Scientist: This site on Streptococcus beta-galactosidase is a stretch of beta strands where valines and aromatic rings lie among charged side chains. How does a nanobody cover the greasy surface while accommodating the polar groups around it?

The target sequence is: METTDEEHRVWESHRAYYDVYVLFEGKERISYNFLSNMEEGDYDAEGDWQQMSGQALFDLIFTPGSLLLLDPNDAHKTGLIAEEAGPIRKVVFKVKIV

The starting nanobody is: DVQLVESGGGLVQPGGSLRLSCAASGFTVSTYNMGWFRQAPGKEREFIGAIERGSDSAFYAVSVKGRFTISRDNSKNTLYLQMNSLRPEDTAVYYCAASRGNVDEYNGRFYWGQGTLVTVSS

The predicted pose of the binder on its target:
């Protein structure tokens, strides 16, 4: 995928699964906040997806060889330009929360 | 239909080695990102490592780096986990996982095997 600006990305979280992100190539900026600090939108149970609005508590720069684990309390906006727009290759493994 | 079947688990002494296999059907292992996870009794499933589709590049969790190695054999359509210097805390059910794409491509296509038990005990 290609990184893009804030206008083309949305804040999201998941309730039934947590995410394990592994980045193989590229550089990605990810905005983060706790879900409790966000204005929550509707939850799509079939897609296990919820969008929301708010401001980032901080941004992180996700680089190759990094591991990121996001649970339901971790609101995130991914795919953002770090320094300049570019391609990234990453994988997400979804782990069901028991 | 996609299926993952783990094998090679068993009882091994501390300091020993074991090689786990994950036989895939319904897809070619080189076309998916593949990973290993483990789950000890009463704990959540723990990420061990992953190997990128179309590559021999692998990434490992800190807890196993230097002791465990992920590889695949495309001719046998099989993913491997070589475990060396095993410790009692490595006792768990080990699971193979496959994921087709990144978050934007799609997030609903991931597959798990049924697991193989590894017990590290004297």
């Amino acid at each position: 995928m290609e990184t893009t600006d804030e206008e083309h990305r949305v804040w999201e979280s998941h309730r039934a699964y947590y995410d394990v992100y592994v980045l193989f190539e590229g550089k990605e900026r990810i905005s983060y906040n706790f879900l409790s600090n966000m204005e929550e939108g509707d939850y799509d149970a079939e897609g296990d997806w919820q969008q929301m609005s708010g401001q980032a508590l901080f941004d992180l720069i996700f680089t190759p060889g990094s591991l990121l684990l996001l649970d339901p309390n971790d609101a995130h906006k991914t795919g953002l330009i770090a320094e300049e727009a570019g391609p990234i290759r990453k994988v997400v493994f979804k782990v069901k929360i028991v | 239909d996609v299926q993952l079947v783990e094998s090679g688990g068993g009882l091994v002494q501390p300091g020993g080695s074991l090689r786990l296999s994950c036989a895939a059907s319904g897809f070619t292992v080189s076309t998916y990102n593949m990973g290993w996870f483990r789950q000890a009794p009463g704990k959540e499933r723990e990420f061990i490592g992953a190997i990128e589709r179309g590559s021999d590049s692998a990434f490992y969790a800190v807890s196993v780096k230097g002791r465990f190695t992920i590889s695949r054999d495309n001719s046998k359509n099989t993913l491997y986990l070589q475990m060396n210097s095993l410790r009692p805390e490595d006792t768990a059910v080990y699971y193979c996982a496959a994921s087709r794409g990144n978050v934007d491509e799609y997030n609903g296509r991931f597959y798990w095997g049924q697991g193989t038990l590894v017990t590290v005990s004297s």

Colleague: We can compare each variant with the reference, the best design so far. All structures and outcomes here come from computational prediction, with no assay behind them. Numbering runs sequentially along each chain and follows no antibody scheme.

Scientist: In the binder's CDR1, N33 rests against target V91. What does N33I do?

Colleague: It is predicted to be harmful. The variant has no reliable placement on the target, so contacts cannot explain why a nonpolar side chain beside a valine fares worse.

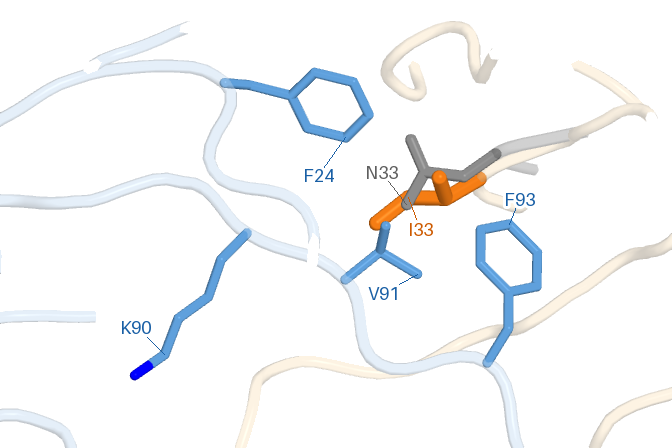
N33I is shown near target F24, K90, V91 and F93, with the old side chain gray, the new one orange and target residues blue. These views use one predicted model apiece and draw its polar contacts as dashes; the text counts only contacts that most of the models share.

Scientist: What about G35V/E52V/F110E? Binder G35 grazes target F93, binder E52 in CDR2 meets target F24 and forms a salt bridge with R89, and binder F110 in CDR3 lies against target Y17 and K94.

Colleague: That combination is computed to be unfavorable, with no dependable pose. Losing the salt bridge may matter, but the three changes cannot be separated.

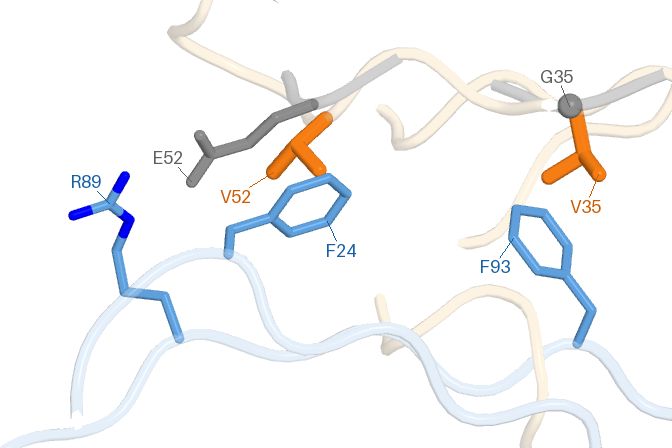
E52V and G35V are laid onto the reference pose near target F24, R89 and F93.

Scientist: In CDR3, A97 and S99 both contact target F93, and the serine hydrogen bonds to the backbone of target V92. How does A97F/S99M fare?

Colleague: The pair is predicted to be harmful, and its placement is uncertain. Both side chains grow and the hydroxyl disappears, so crowding or a lost hydrogen bond could be responsible.

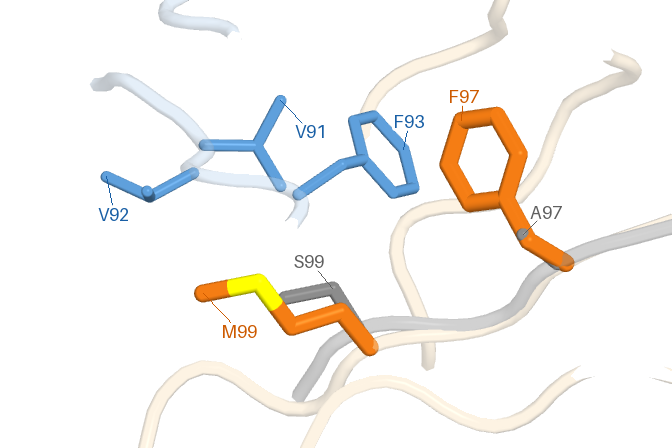
S99M and A97F are overlaid on the reference pose beside target V91, V92 and F93.

Scientist: And G35F alone, at the CDR1 glycine that grazes target F93?

Colleague: It is computed to be unfavorable, and no convincing complex emerges. Glycine has no side chain, so a ring here may take space that the target's ring needs.

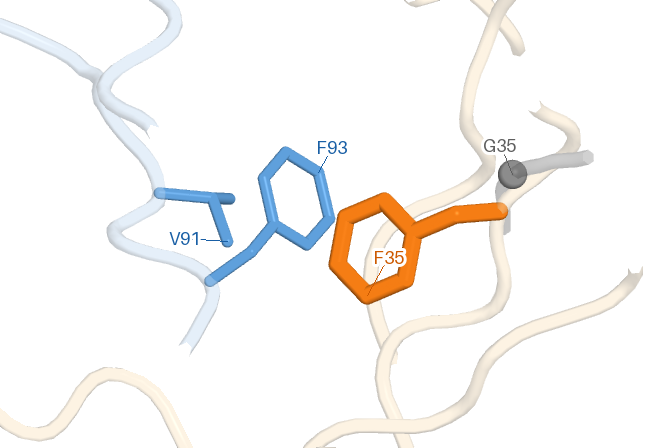
G35F is shown with target V91 and F93.

Scientist: Binder D104, in CDR3, has no steady contact with the target. What happens with D104Y?

Colleague: This change is predicted to be harmful. It trades a charge for an aromatic ring, but without a trustworthy pose the cause stays open.

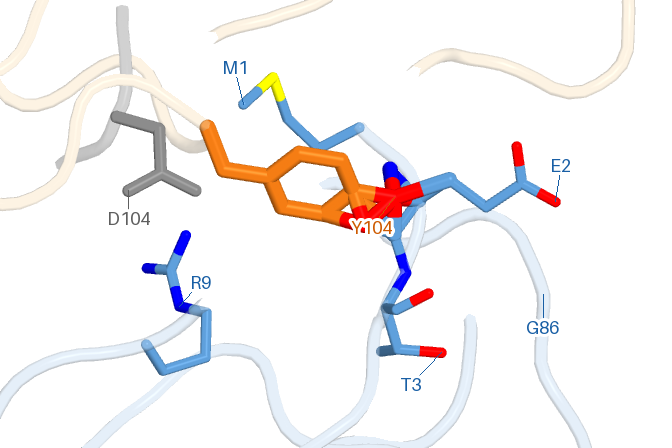
D104Y is shown with target M1, E2, T3, R9 and G86.

Scientist: How about G35L, at that same glycine near target F93?

Colleague: Leucine is computed to be unfavorable too, leaving the binder without a settled position. Together with phenylalanine, and less directly valine, it suggests that there is little room here.

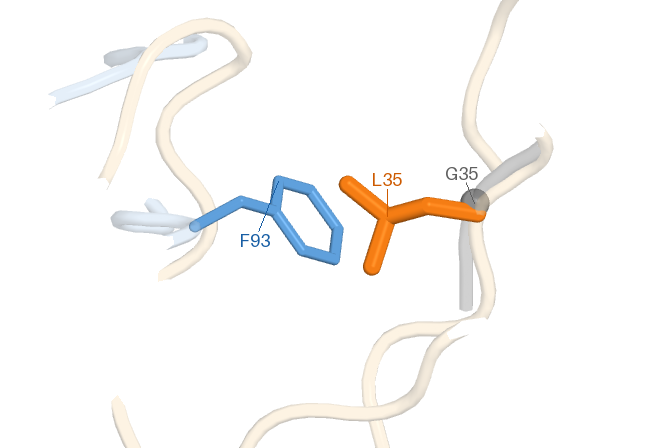
G35L is laid onto the reference pose beside target F93.

Scientist: Consider F59T/A98Y/G101W. Binder F59 in CDR2 covers target V22 and G65. In CDR3, A98 brushes target F93, and G101 brushes target K90 and V91.

Colleague: Together they are predicted to be harmful, and the pose is unresolved. Removing one ring may uncover nonpolar surface, while adding two others may crowd CDR3.

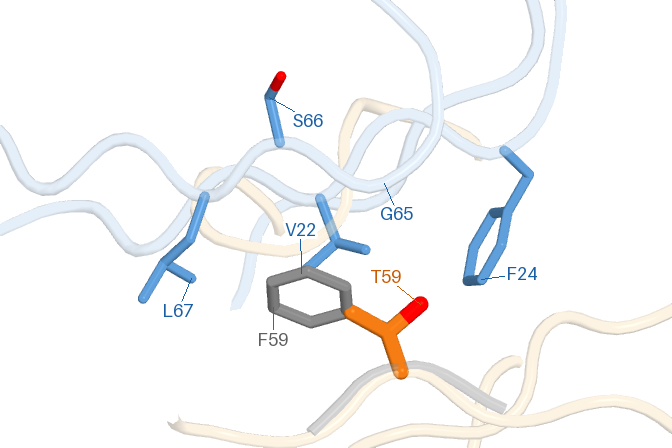
F59T is overlaid on the reference pose near target V22, F24, G65, S66 and L67.

Scientist: What of A98W/S99F/F110D? It replaces the alanine near target F93, the serine bonded to target V92, and the ring against target Y17 and K94.

Colleague: The set is computed to be unfavorable, with no reliable docking. Two bulky neighbors might distort CDR3, though no single change can be blamed. The starting design remains the reference.

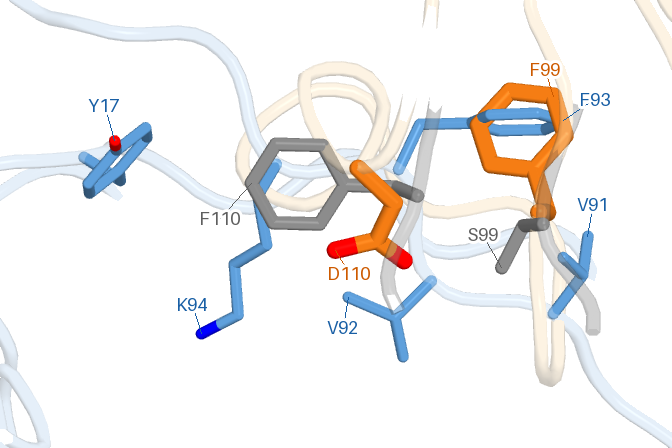
S99F and F110D are laid onto the reference pose near target Y17, V91, V92, F93 and K94.

Scientist: And N33I/N102Y/D104Y? Binder N33 touches target V91, binder N102 in CDR3 touches target M1 and K90, and binder D104 has no steady partner.

Colleague: This variant is predicted to be helpful and becomes the reference. Binder I33 reaches target F24 as well as V91, binder Y102 lies against target F24, R89 and K90, and binder Y104 meets target M1. Binder V103 gains a backbone-to-backbone hydrogen bond with target K90, while binder S99 loses its bond to target V92 and its close contact with F93.

Tyrosine rings can rest along the carbon stems of arginine and lysine, which may help seat the loop. N33I and D104Y are each unfavorable alone, so either N102Y outweighs them or the changes cooperate.

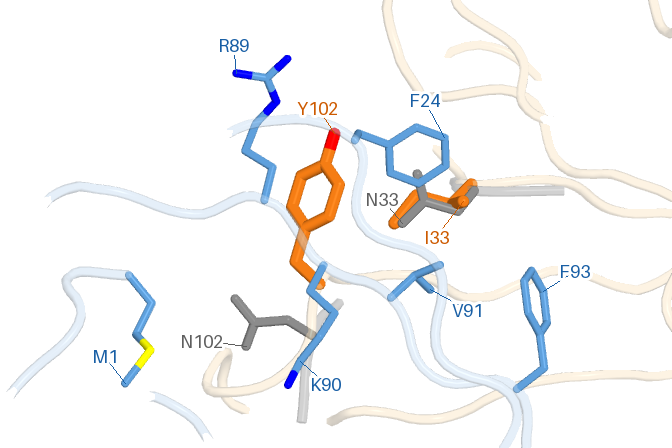
N102Y and N33I are shown with target M1, F24, R89, K90, V91 and F93.

Scientist: From that reference, what does S99G/Y104R do? Binder S99 now only skims target V91, V92 and F93, and binder Y104 contacts target M1.

Colleague: It is predicted to be very harmful, with no credible pose. Glycine may loosen the loop, and arginine may be repelled by target K90, but neither effect is isolated.

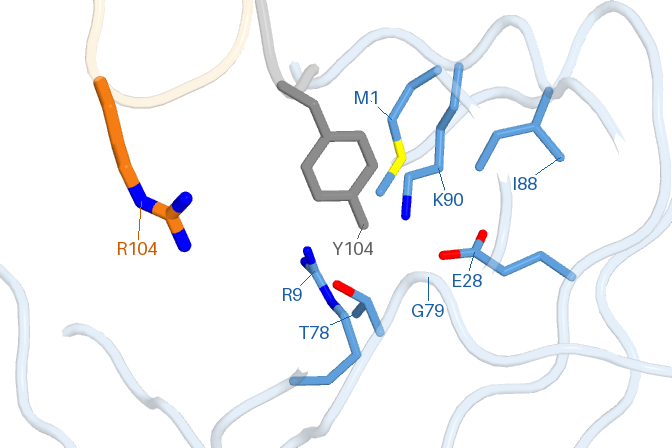
Y104R is overlaid on the reference pose among target M1, R9, E28, T78, I88 and K90.

Scientist: Binder I51, in CDR2, makes no consistent target contact. What about I51W?

Colleague: That is computed to be strongly unfavorable, and the placement becomes uncertain. Interface contacts don't explain it. This position usually faces into the nanobody fold, where tryptophan may not fit.

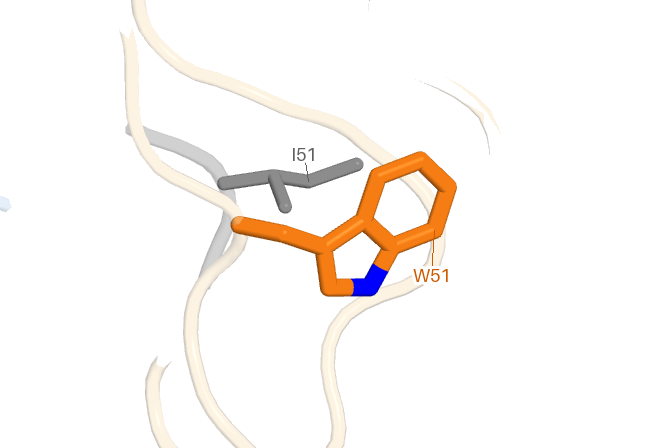
I51W is shown with no target residue close enough to be drawn.

Scientist: Next door, binder E52 touches target F24 and pairs with R89. How does E52R compare?

Colleague: The charge reversal is predicted to be very harmful. No dependable complex forms in the prediction, plausibly because a salt bridge gives way to two positive charges facing each other.

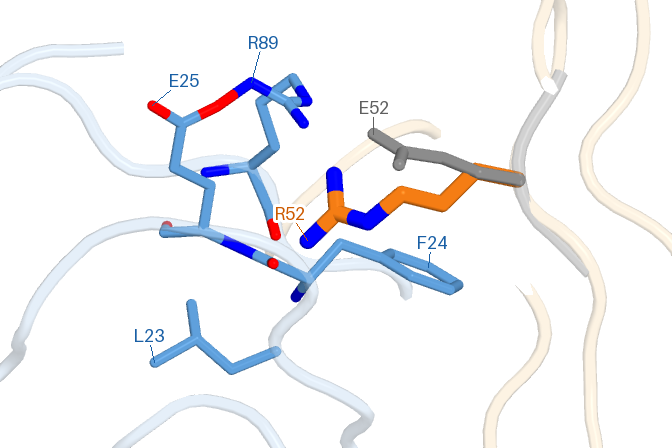
E52R is laid onto the reference pose near target L23, F24, E25 and R89.

Scientist: Take A50I/E52Y/Y104S. Binder A50 in CDR2 sits against target F93, binder E52 against target F24 and R89, and binder Y104 against target M1.

Colleague: These are computed to be strongly unfavorable together, without a clear pose. Crowding at the alanine's position, loss of the salt bridge and removal of the CDR3 ring are all possible causes.

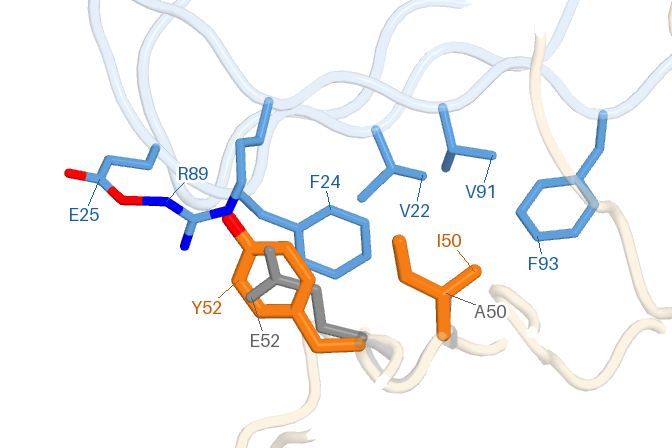
E52Y and A50I are overlaid on the reference pose near target V22, F24, E25, R89, V91 and F93.

Scientist: What about F110D by itself? In this reference, binder F110 leans on target K94.

Colleague: It is computed to be favorable and is carried forward. Binder D110 contacts target F93 and hydrogen bonds to the backbone of K94. Elsewhere, binder E44 gains a hydrogen bond to target Y18, and binder A50 loses its contact with target F93. A short polar side chain can satisfy a strand's backbone as phenylalanine cannot, which may explain the gain. The earlier variants with an acid here carry other changes on a different reference, which could mask that benefit.

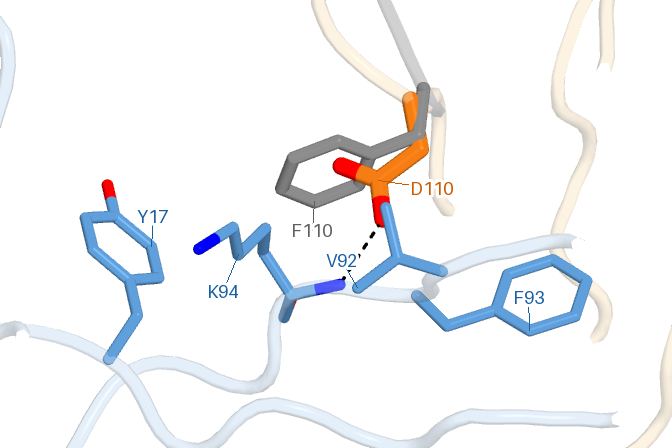
F110D is shown with target Y17, V92, F93 and K94.

Scientist: And S57T/D110T? Binder S57 in CDR2 lightly touches target F24, while binder D110 has those contacts with target F93 and K94.

Colleague: The pair is predicted to be helpful, giving a new reference. Binder T57 still only grazes target F24. Binder T110 keeps the backbone hydrogen bond and nestles against target K94 in place of F93, while binder A50 regains target F93. Threonine's hydroxyl and methyl may suit this mixed surface, although S57T could also contribute.

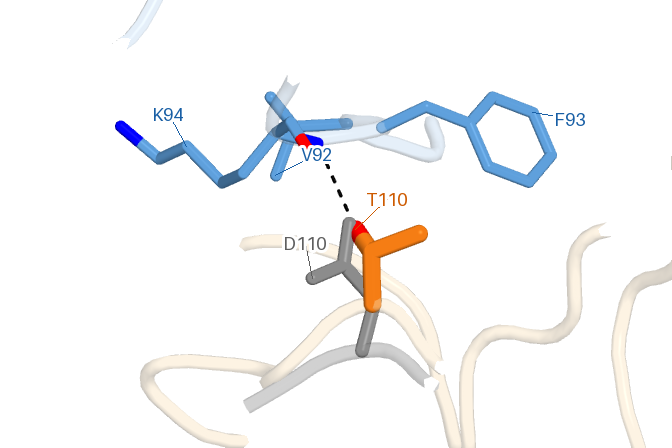
D110T is shown with target V92, F93 and K94.

Scientist: Binder G101 now just brushes target V91. What does G101I do?

Colleague: It is predicted to be very harmful. Binder I101 contacts target R89 and K90, and binder S99 and Y102 pick up target F93 and M1, respectively. However, Y102 loses target R89, and binder V103 loses both its packing and its backbone bond with target K90. Binder R53 also comes close to the like charge of target R89. The added bulk seems to displace the loop, costing more than the new contacts repay.

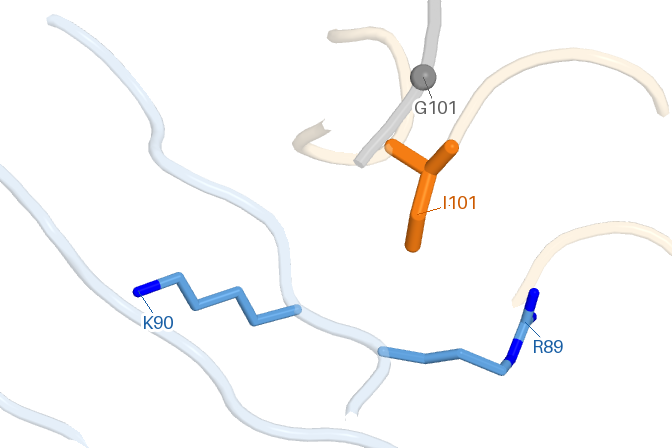
G101I is shown with target R89 and K90.

Scientist: Which design comes out best overall?

Colleague: The one carrying N33I/S57T/N102Y/D104Y/F110T. It is computed to be far more favorable than the start, with moderate confidence in its predicted interface.

Its sequence is: DVQLVESGGGLVQPGGSLRLSCAASGFTVSTYIMGWFRQAPGKEREFIGAIERGSDTAFYAVSVKGRFTISRDNSKNTLYLQMNSLRPEDTAVYYCAASRGYVYEYNGRTYWGQGTLVTVSS

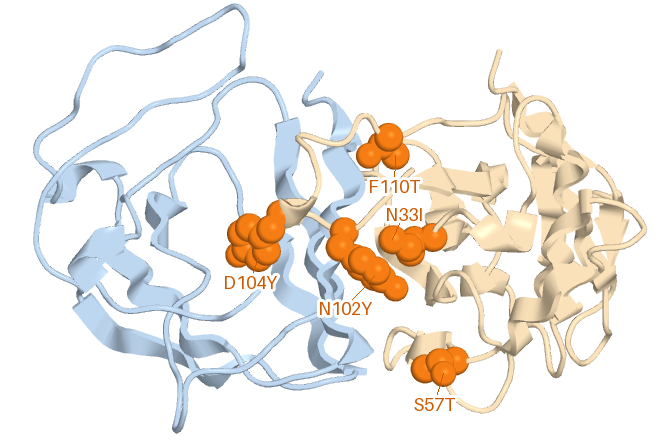
The final complex is shown with the target pale blue, the binder pale orange and the side chains that differ from the start as orange spheres.

Scientist: So what does this target want from a binder?

Colleague: The predictions favor a nonpolar cover over the strands. Binder F37, F47, F59 and W112 spread across target V20, V22, F24, L67, F93 and V95, and binder I33 bridges target F24 and V91. Around target F93, the favored design keeps small residues at binder 35, 50 and 97, though only position 35 is varied alone.

At the margins, the predictions favor an acid at binder 52 for target R89, and a short polar residue at binder 110 for the backbone of target K94. Tyrosines at binder 102 and 104 are favored in company with I33. Both contact target K90 in the final model, where binder Y104 also hydrogen bonds to target E28, T78 and K90. Between them, binder V103 pairs with the backbone of target K90, an arrangement that glycine at binder 101 appears to permit.

The predictions argue against bulk at binder 35 or 101, tryptophan at binder 51, and a positive charge facing target R89.